The starting design was an antibody Fv modelled against a largely helical patch on the beta-like region of a bacterial DNA polymerase.

Target sequence: MAEIAASIRNSVDLFLAAVKTSYPLTAAYLYGSYAKGTATPWSDIDLALILRTFLHDPYEDQVSLMRLAARIDDRIEPLPFTEDTFTPNNPLVYEIQRYGIPWHDESLASDKPRKISHV

Starting design: VH: EVQLVESGGGLVQPGGSLRLSCVASGLDFDKYLMSWVRQAPGKGLEWVSAISGSGGSTYYSDSVKGRFTISRDSSMNTLYLQMDSLRVEDTAVYFCARELKESKGEFGDPLDQFEYWGQGTLVTVSS VL: QSVVTQPPSVSAAPGQKVTISCSGGSFLLIVGTVSWYQQLPGTAPKLLIYDDNKRPSGIPDRFSGSKSGTSATLDITGLQTGDEADYYCGTEEVIKARAVFGGGTKLTVL

A model of the two together, with the target as the first chain:
């Protein structure tokens, strides 16, 4: 986790804390270029958000989450899932499960942290 | 130089309909999110509805969702509020307001910083 | 029951300072920016402060805004009798995509 800049961590921590005020968030995963260590200054911060349920529907909830991201750090690209939709038959979920980094905030119900090194 | 002029208020019975208009001048109308804000007699301000500069995104308070429809006509520089199924609690002065910052027409448009206001039009819903 | 709370009234003498508070829930004012409006009797509201602490052109610097945590304040110094008005704070509930106002504060200049 030392490879992730403090400003990125601060933005993501604030975003997830704000999400929890309205959504039943149980876990979050960093994926994409930041998880793979290939990020540039132009890279999005891709976050998978695992919810117990959608409040409305996946599309409307994603729009609401993107509005929140835009106010905190517009590089954040949130993508909501439920446990039922976070399955490896979705190619993106397969990528997240293989290369994604669980985001650890003590306010989340958490699995044990996974090491960023993966060796 | 920016002017917003509301019209279309009046007396209507519960269950009735009215259409409010707000004619804008002295601004680039299509670049700005526009809102309706109302104030019941002797009460505070209540945001009602907003529409993005392009007209592609609309927003409603829970109190009016499903009953009110906001729209805009770029050729007439006019904002509209169609109010259906009116209730006594809709009685208020209705203000047209322009957002401070230019609308991007996307998720990130702020909804809450009203730089210019009209003088309002009174809607009375009474039997 | 506004999601942002203001005192119903404040008062002070001409020349004095007054502070009007605006309080919200956990992240409301942290995520959303705060604006302040003056409404003189019988008139439309007028924007005093935007983006927490910025003044539009034509607003004197004796009006100032600040925000900390779950609370924001409007300070008015050098009170004048013409400042007697209702004052509203506003913000956005960002996730719900709606604007909200406080209940308003009546300022009396004694």
């Amino acid at each position: 986790m030392a490879e992730i800049a403090a400003s990125i961590r601060n933005s993501v921590d604030l975003f997830l804390a704000a999400v929890k005020t309205s959504y039943p968030l149980t876990a979050a995963y960093l994926y994409g270029s930041y998880a793979k260590g290939t990020a540039t200054p132009w890279s999005d911060i891709d976050l998978a958000l695992i919810l117990r349920t959608f409040l409305h529907d996946p599309y409307e909830d994603q729009v609401s989450l993107m509005r929140l991201a835009a106010r905190i750090d517009d590089r954040i690209e949130p993508l909501p899932f439920t446990e039922d939709t976070f399955t490896p038959n979705n190619p993106l979920v397969y990528e997240i499960q293989r290369y994604g980094i669980p985001w650890h905030d003590e306010s989340l119900a958490s699995d044990k942290p996974r090491k960023i090194s993966h060796v | 130089e920016v002017q917003l002029v509301e019209s279309g208020g009046g007396l209507v019975q519960p269950g009735g309909s009215l259409r409010l208009s707000c004619v804008a001048s002295g601004l680039d109308f299509d670049k700005y999110l526009m809102s309706w804000v109302r104030q019941a007699p002797g009460k505070g301000l209540e945001w009602v509805s907003a529409i993005s500069g392009s007209g592609g995104s609309t927003y409603y308070s829970d109190s009016v969702k499903g009953r009110f429809t906001i729209s805009r006509d770029s050729s007439m520089n006019t904002l509209y509020l169609q109010m259906d199924s009116l209730r006594v609690e809709d009685t208020a002065v209705y203000f047209c307001a322009r957002e401070l910052k230019e609308s991007k027409g996307e998720f990130g448009d702020p909804l809450d910083q009203f730089e210019y206001w009209g003088q309002g039009t009174l809607v009375t819903v009474s039997s | 029951q506004s999601v942002v709370t203001q005192p119903p009234s404040v008062s002070a003498a001409p020349g004095q300072k007054v502070t009007i508070s605006c309080s919200g829930g956990s992240f409301l004012l942290i995520v959303g920016t705060v604006s302040w409006y003056q409404q003189l009797p019988g008139t439309a509201p007028k924007l005093l402060i935007y983006d927490d602490n910025k003044r539009p052109s034509g607003i004197p610097d004796r009006f100032s805004g600040s925000k900390s945590g779950t609370s924001a304040t409007l300070d008015i110094t050098g009170l004048q009798t013409g400042d007697e008005a209702d004052y509203y704070c506003g913000t956005e509930e960002v996730i719900k995509a709606r604007a909200v106002f406080g209940g308003g504060t009546k300022l009396t200049v004694l």

All structures and outcomes described here were computed, and none was tested by experiment. Residues are numbered sequentially along each chain.

The interface centred on the target's Arg67 and Arg71. Light-chain Glu92 formed salt bridges with both, heavy-chain Asp109 made backbone hydrogen bonds to both, and light-chain Val94 lay against them. Nearby, light-chain Val31 and Ile95 met the target's Leu68, while light-chain Phe27 covered its Leu14, Ala17, Ala18 and Thr21. Heavy-chain Phe107 rested on the target's Val63, Met66 and Arg67. Each candidate was built on the best design so far, called the template.

## Candidate 1: light-chain 26 and 94

Light-chain serine 26 was changed to glutamine, and valine 94 to glutamate. Ser26 had grazed the target's Thr21, while Val94, in CDR-L3, had contacted its Arg67, Leu68 and Arg71, with a backbone hydrogen bond to Arg67. For this pair, predicted binding was far lower, and no reliable pose emerged. Burying a carboxylate in valine's place may have been costly even beside arginines, although the two substitutions were not separated.

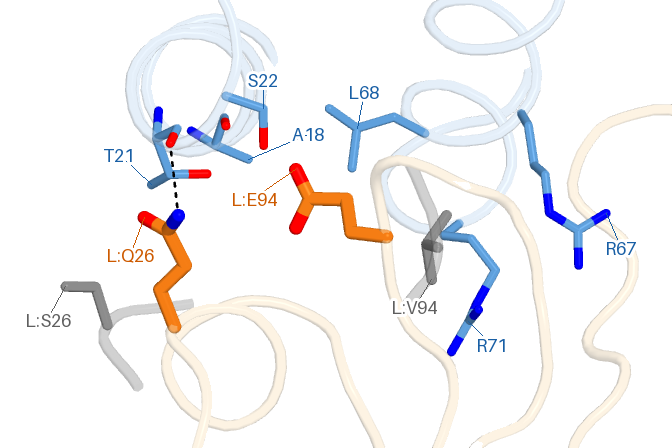
Light-chain valine 94 to glutamate and serine 26 to glutamine, with old side chains gray, new ones orange, and target residues including Thr21, Arg67, Leu68 and Arg71 blue. These views use one predicted model apiece and draw its polar contacts as dashes; the description keeps to bonds found in a majority of the models.

## Candidate 2: light-chain 92 and 95

Light-chain glutamate 92 to tyrosine was paired with isoleucine 95 to leucine. Glu92 had bridged the target's two arginines, and Ile95 had touched its Tyr23 and Leu68, with a backbone hydrogen bond to Ser64. Binding after these substitutions was predicted to be much weaker. The antibody could not be placed confidently. Loss of the salt bridges was a plausible cause, though this candidate alone could not establish it.

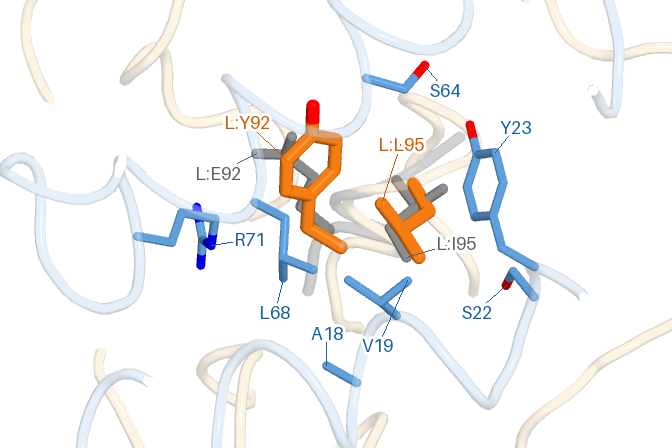
Light-chain isoleucine 95 to leucine and glutamate 92 to tyrosine, with target Tyr23, Ser64, Leu68 and Arg71.

## Candidate 3: heavy-chain 107

Heavy-chain phenylalanine 107 to tyrosine added a hydroxyl to the CDR-H3 ring lying on the target's Val63, Met66 and Arg67. Against the target, the modelled variant performed on par with the template and was not kept. The ring retained its partners, which probably mattered more than the backbone hydrogen bond to Arg67 that disappeared.

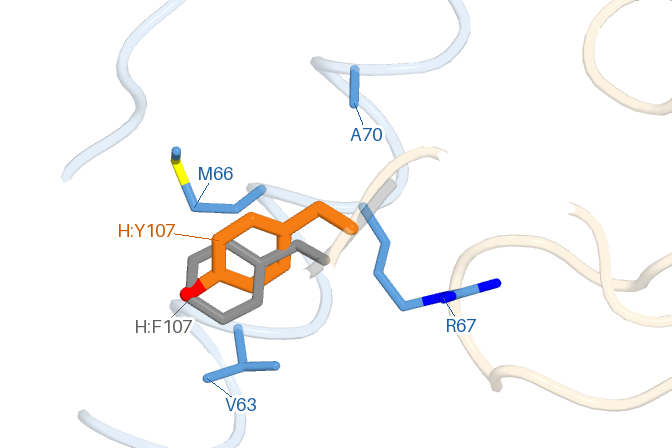
Heavy-chain phenylalanine 107 to tyrosine, with target Val63, Met66, Arg67 and Ala70.

## Candidate 4: heavy-chain 110

Heavy-chain proline 110, which only brushed the target's Arg71, was changed to phenylalanine. For this substitution, predicted binding held steady, and the template stayed. The new ring lay against Arg71, but heavy-chain Phe107 lost its backbone hydrogen bond to the target's Arg67. The extra packing apparently offered little net benefit.

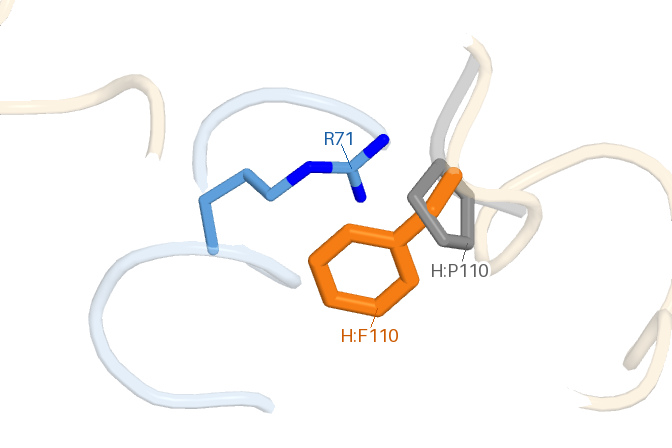
Heavy-chain proline 110 to phenylalanine, with target Arg71.

## Candidate 5: heavy-chain 108

Heavy-chain glycine 108 to phenylalanine put a large side chain where there had been only glancing contact with the target's Ala70 and Arg71. Computed binding afterwards was about the same, so glycine remained. Phe108 met the target's Met66 and Ala70 and made a backbone hydrogen bond to Arg71, which light-chain Val31 now also touched. The contacts did not explain why these additions brought no gain.

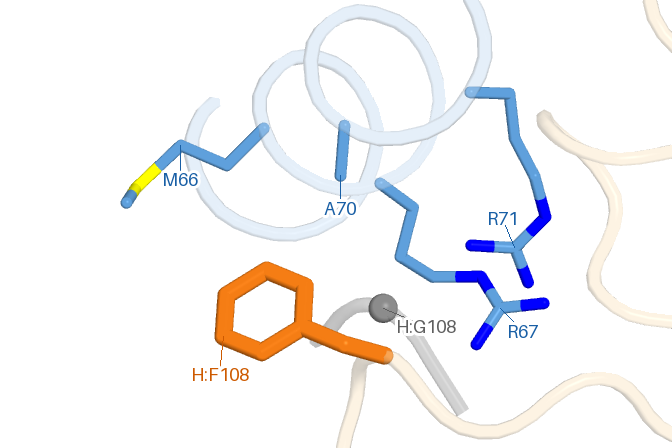
Heavy-chain glycine 108 to phenylalanine, with target Met66, Arg67, Ala70 and Arg71.

## Candidate 6: light-chain 94

Light-chain valine 94, seated among the target's Arg67, Leu68 and Arg71, was changed to leucine. In the prediction, this variant performed far worse than the template and had no dependable pose. Hydrophobicity alone was evidently insufficient. Leucine branches one carbon farther from the backbone than valine, and that shape may have fitted the site poorly.

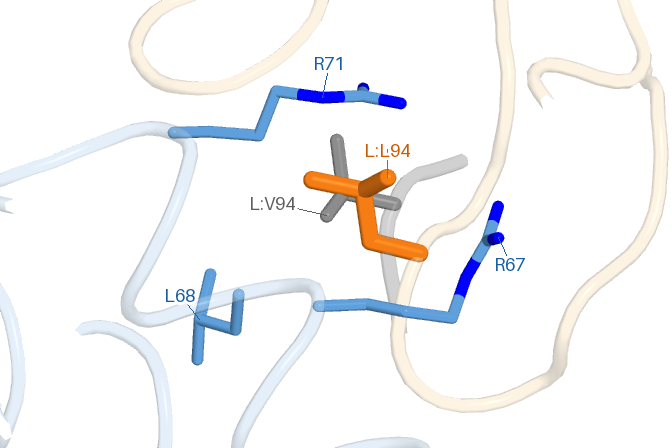
Light-chain valine 94 to leucine, with target Arg67, Leu68 and Arg71.

## Candidate 7: heavy-chain 59

Heavy-chain tyrosine 59 to tryptophan enlarged a CDR-H2 residue that scarcely reached the target's Arg67. For this substitution, expected binding was essentially unchanged, and tyrosine was retained. Tryptophan made equally faint contact, suggesting a peripheral position. Light-chain Val94 lost its backbone hydrogen bond to Arg67 at no evident cost.

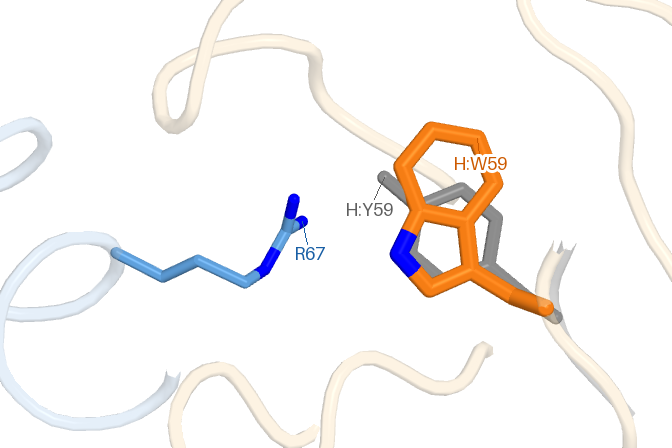
Heavy-chain tyrosine 59 to tryptophan, with target Arg67.

## Candidate 8: light-chain 31 and 95

Light-chain valine 31 to phenylalanine was combined with isoleucine 95 to glutamate. Both original residues had leaned on the target's Leu68, and Ile95 had also engaged its Tyr23 and Ser64. Predicted binding after the pair was much weaker, with no convincing placement. A charge in nonpolar surroundings, crowding by the ring, or both could have been responsible.

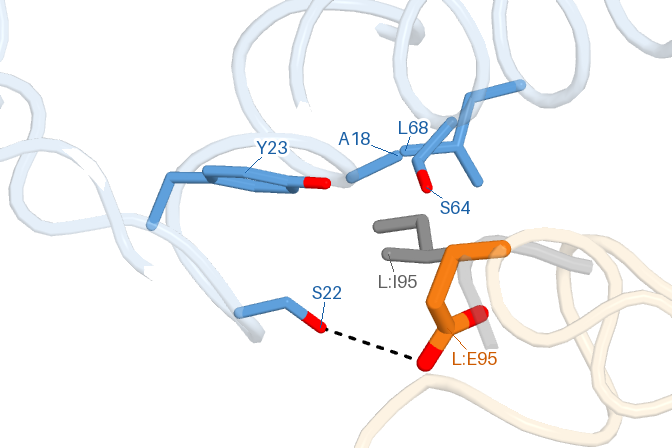
Light-chain isoleucine 95 to glutamate, with target Tyr23, Ser64 and Leu68.

## Candidate 9: light-chain 95

Light-chain isoleucine 95, the neighbour of the target's Tyr23, Ser64 and Leu68, was changed to leucine on its own. Against the target, this variant was predicted to perform better than the template, and it became the new template. Leu95 kept the earlier contacts and added packing against the target's Ser64 and Leu65, so its shape probably filled the site more fully. The result also pointed to the replacement of light-chain Glu92 as the liability in candidate 2.

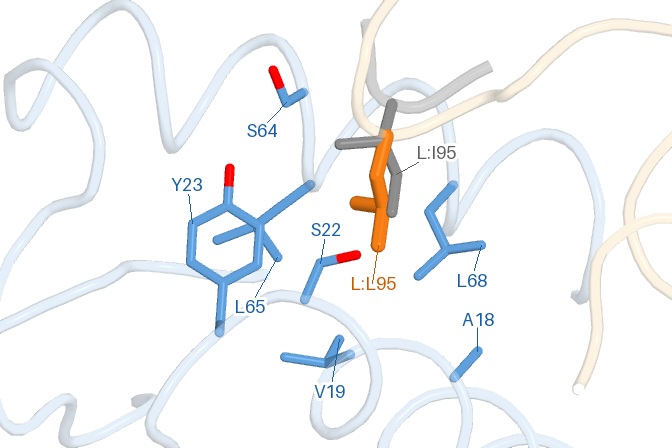
Light-chain isoleucine 95 to leucine, with target Tyr23, Ser64, Leu65 and Leu68.

## Candidate 10: heavy-chain 110

Heavy-chain proline 110 to phenylalanine was repeated on the new template, where proline still only skimmed the target's Arg71. For this substitution, computed binding was again steady, and proline stayed. The ring met Arg71 with no loss elsewhere, supporting the inference that this contact was worth little.

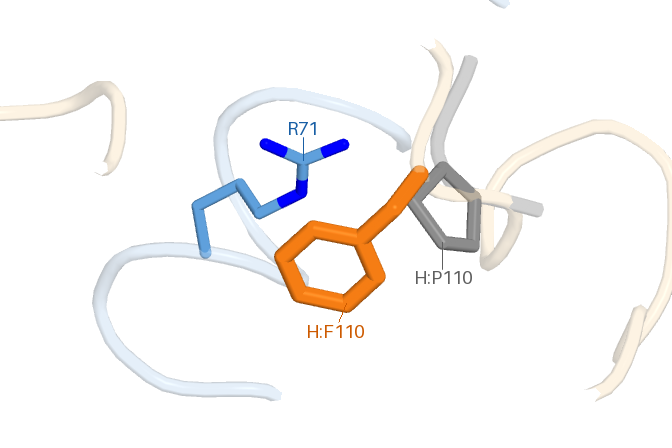
Heavy-chain proline 110 to phenylalanine, beside target Arg71.

## Candidate 11: heavy-chain 59 and light-chain 92

Heavy-chain tyrosine 59 to glutamate accompanied light-chain glutamate 92 to tyrosine. Tyr59 had lightly touched the target's Arg67, whereas Glu92 had paired with both Arg67 and Arg71. Modelled binding after these changes was far weaker, and no trustworthy pose was found. As in candidate 2, the missing salt bridges were the likely cause, and a carboxylate at heavy-chain 59 did not compensate.

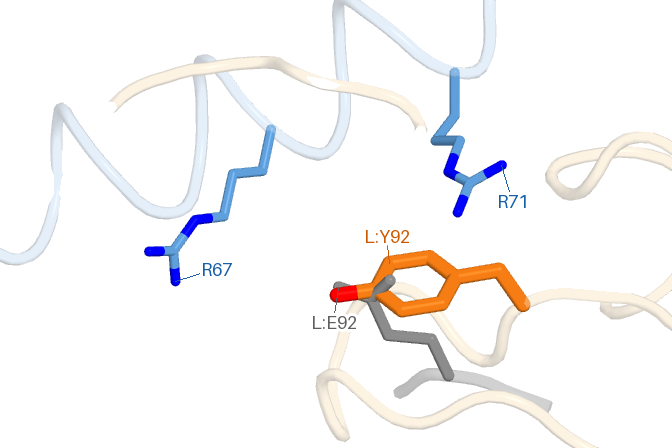
Light-chain glutamate 92 to tyrosine, with target Arg67 and Arg71.

## Candidate 12: light-chain 31

Light-chain valine 31, a CDR-L1 residue resting on the target's Leu68, was changed to lysine. The variant performed far worse than the template in the prediction, and its pose was uncertain. A long, positively charged side chain was presumably ill suited to a nonpolar patch near the target's Arg71.

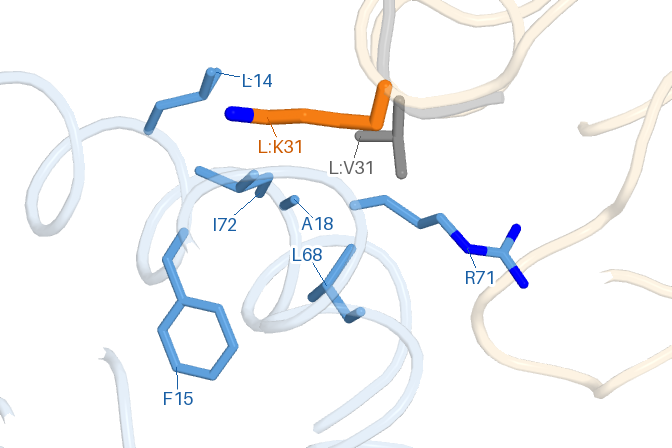
Light-chain valine 31 to lysine, laid onto the template's pose, with target Leu14, Phe15, Ala18, Leu68, Arg71 and Ile72.

## Candidate 13: light-chain 95 and 97

Light-chain leucine 95 to isoleucine was joined by alanine 97 to glutamate. Leu95 had contacted the target's Tyr23, Ser64, Leu65 and Leu68, and Ala97 its Arg67. For this pair, predicted binding was far lower, without a reliable pose. Isoleucine had been accommodated in the starting design, so Glu97 was the likelier main cause, perhaps because it was too large for the space beside Arg67.

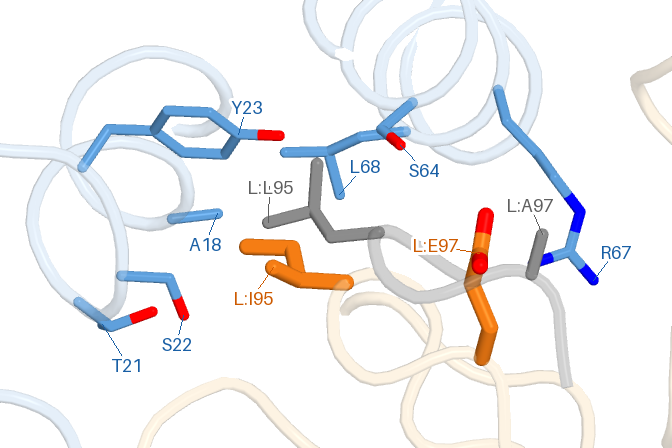
Light-chain leucine 95 to isoleucine and alanine 97 to glutamate, with target Tyr23, Ser64, Arg67 and Leu68.

## Candidate 14: heavy-chain 57 and light-chain 94

Heavy-chain serine 57 to arginine was paired with light-chain valine 94 to isoleucine. Ser57, in CDR-H2, had made no consistent contact, while Val94 had lain against the target's Arg67, Leu68 and Arg71. Binding after these substitutions was predicted to be stronger, and both were carried forward.

Ile94 kept valine's partners and regained a backbone hydrogen bond to Arg67 that the template lacked. Arg57 just reached the target's Val63, and light-chain Val31 gained contact with its Leu14. Isoleucine may have added useful bulk while preserving valine's branching near the backbone, but neither substitution was tried alone, so the credit could not be assigned.

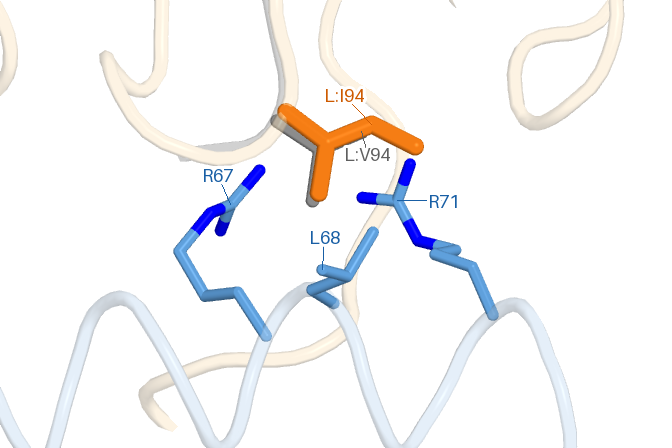
Light-chain valine 94 to isoleucine, with target Arg67, Leu68 and Arg71.

## The final design and the target's preferences

Candidate 14 was the best design overall, carrying heavy-chain Arg57 and light-chain Ile94 and Leu95. Its predicted binding was far better than that of the starting design, and its interface was modelled with moderate confidence.

Final design: VH: EVQLVESGGGLVQPGGSLRLSCVASGLDFDKYLMSWVRQAPGKGLEWVSAISGSGGRTYYSDSVKGRFTISRDSSMNTLYLQMDSLRVEDTAVYFCARELKESKGEFGDPLDQFEYWGQGTLVTVSS VL: QSVVTQPPSVSAAPGQKVTISCSGGSFLLIVGTVSWYQQLPGTAPKLLIYDDNKRPSGIPDRFSGSKSGTSATLDITGLQTGDEADYYCGTEEILKARAVFGGGTKLTVL

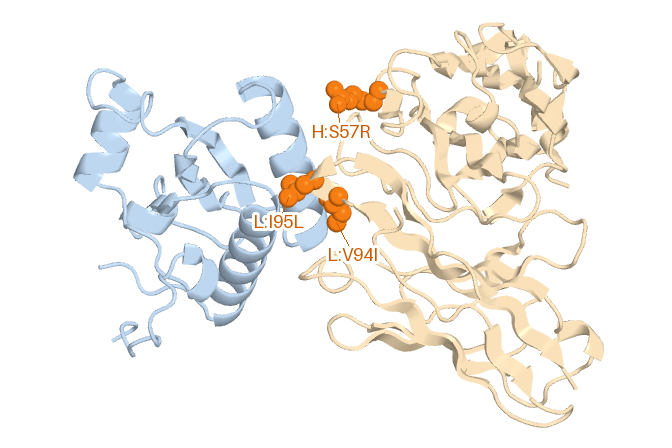
The whole final complex, with the target pale blue, the antibody pale orange, and side chains that differ from the start as orange spheres.

The predictions favored a carboxylate at light-chain 92, paired with the target's Arg67 and Arg71, alongside closely fitted nonpolar residues around its Leu68. Shape mattered: light-chain 94 suited beta-branched valine or isoleucine, whereas light-chain 95 preferred leucine. Light-chain 31 and 97 were best left as valine and alanine.

Heavy-chain 107 accepted either phenylalanine or tyrosine against the target's Met66 and Arg67. Light-chain Phe27 and heavy-chain Asp109 also held their contacts in the final model, though neither was varied.

The predictions argued against replacing light-chain Glu92 with tyrosine, or placing leucine at light-chain 94 or lysine at 31. They also disfavored glutamate at light-chain 94, 95 and 97 despite the target's arginines, although each was tried only in a pair. Larger aromatic residues at heavy-chain 59, 108 and 110 brought no predicted gain, even where they added contact.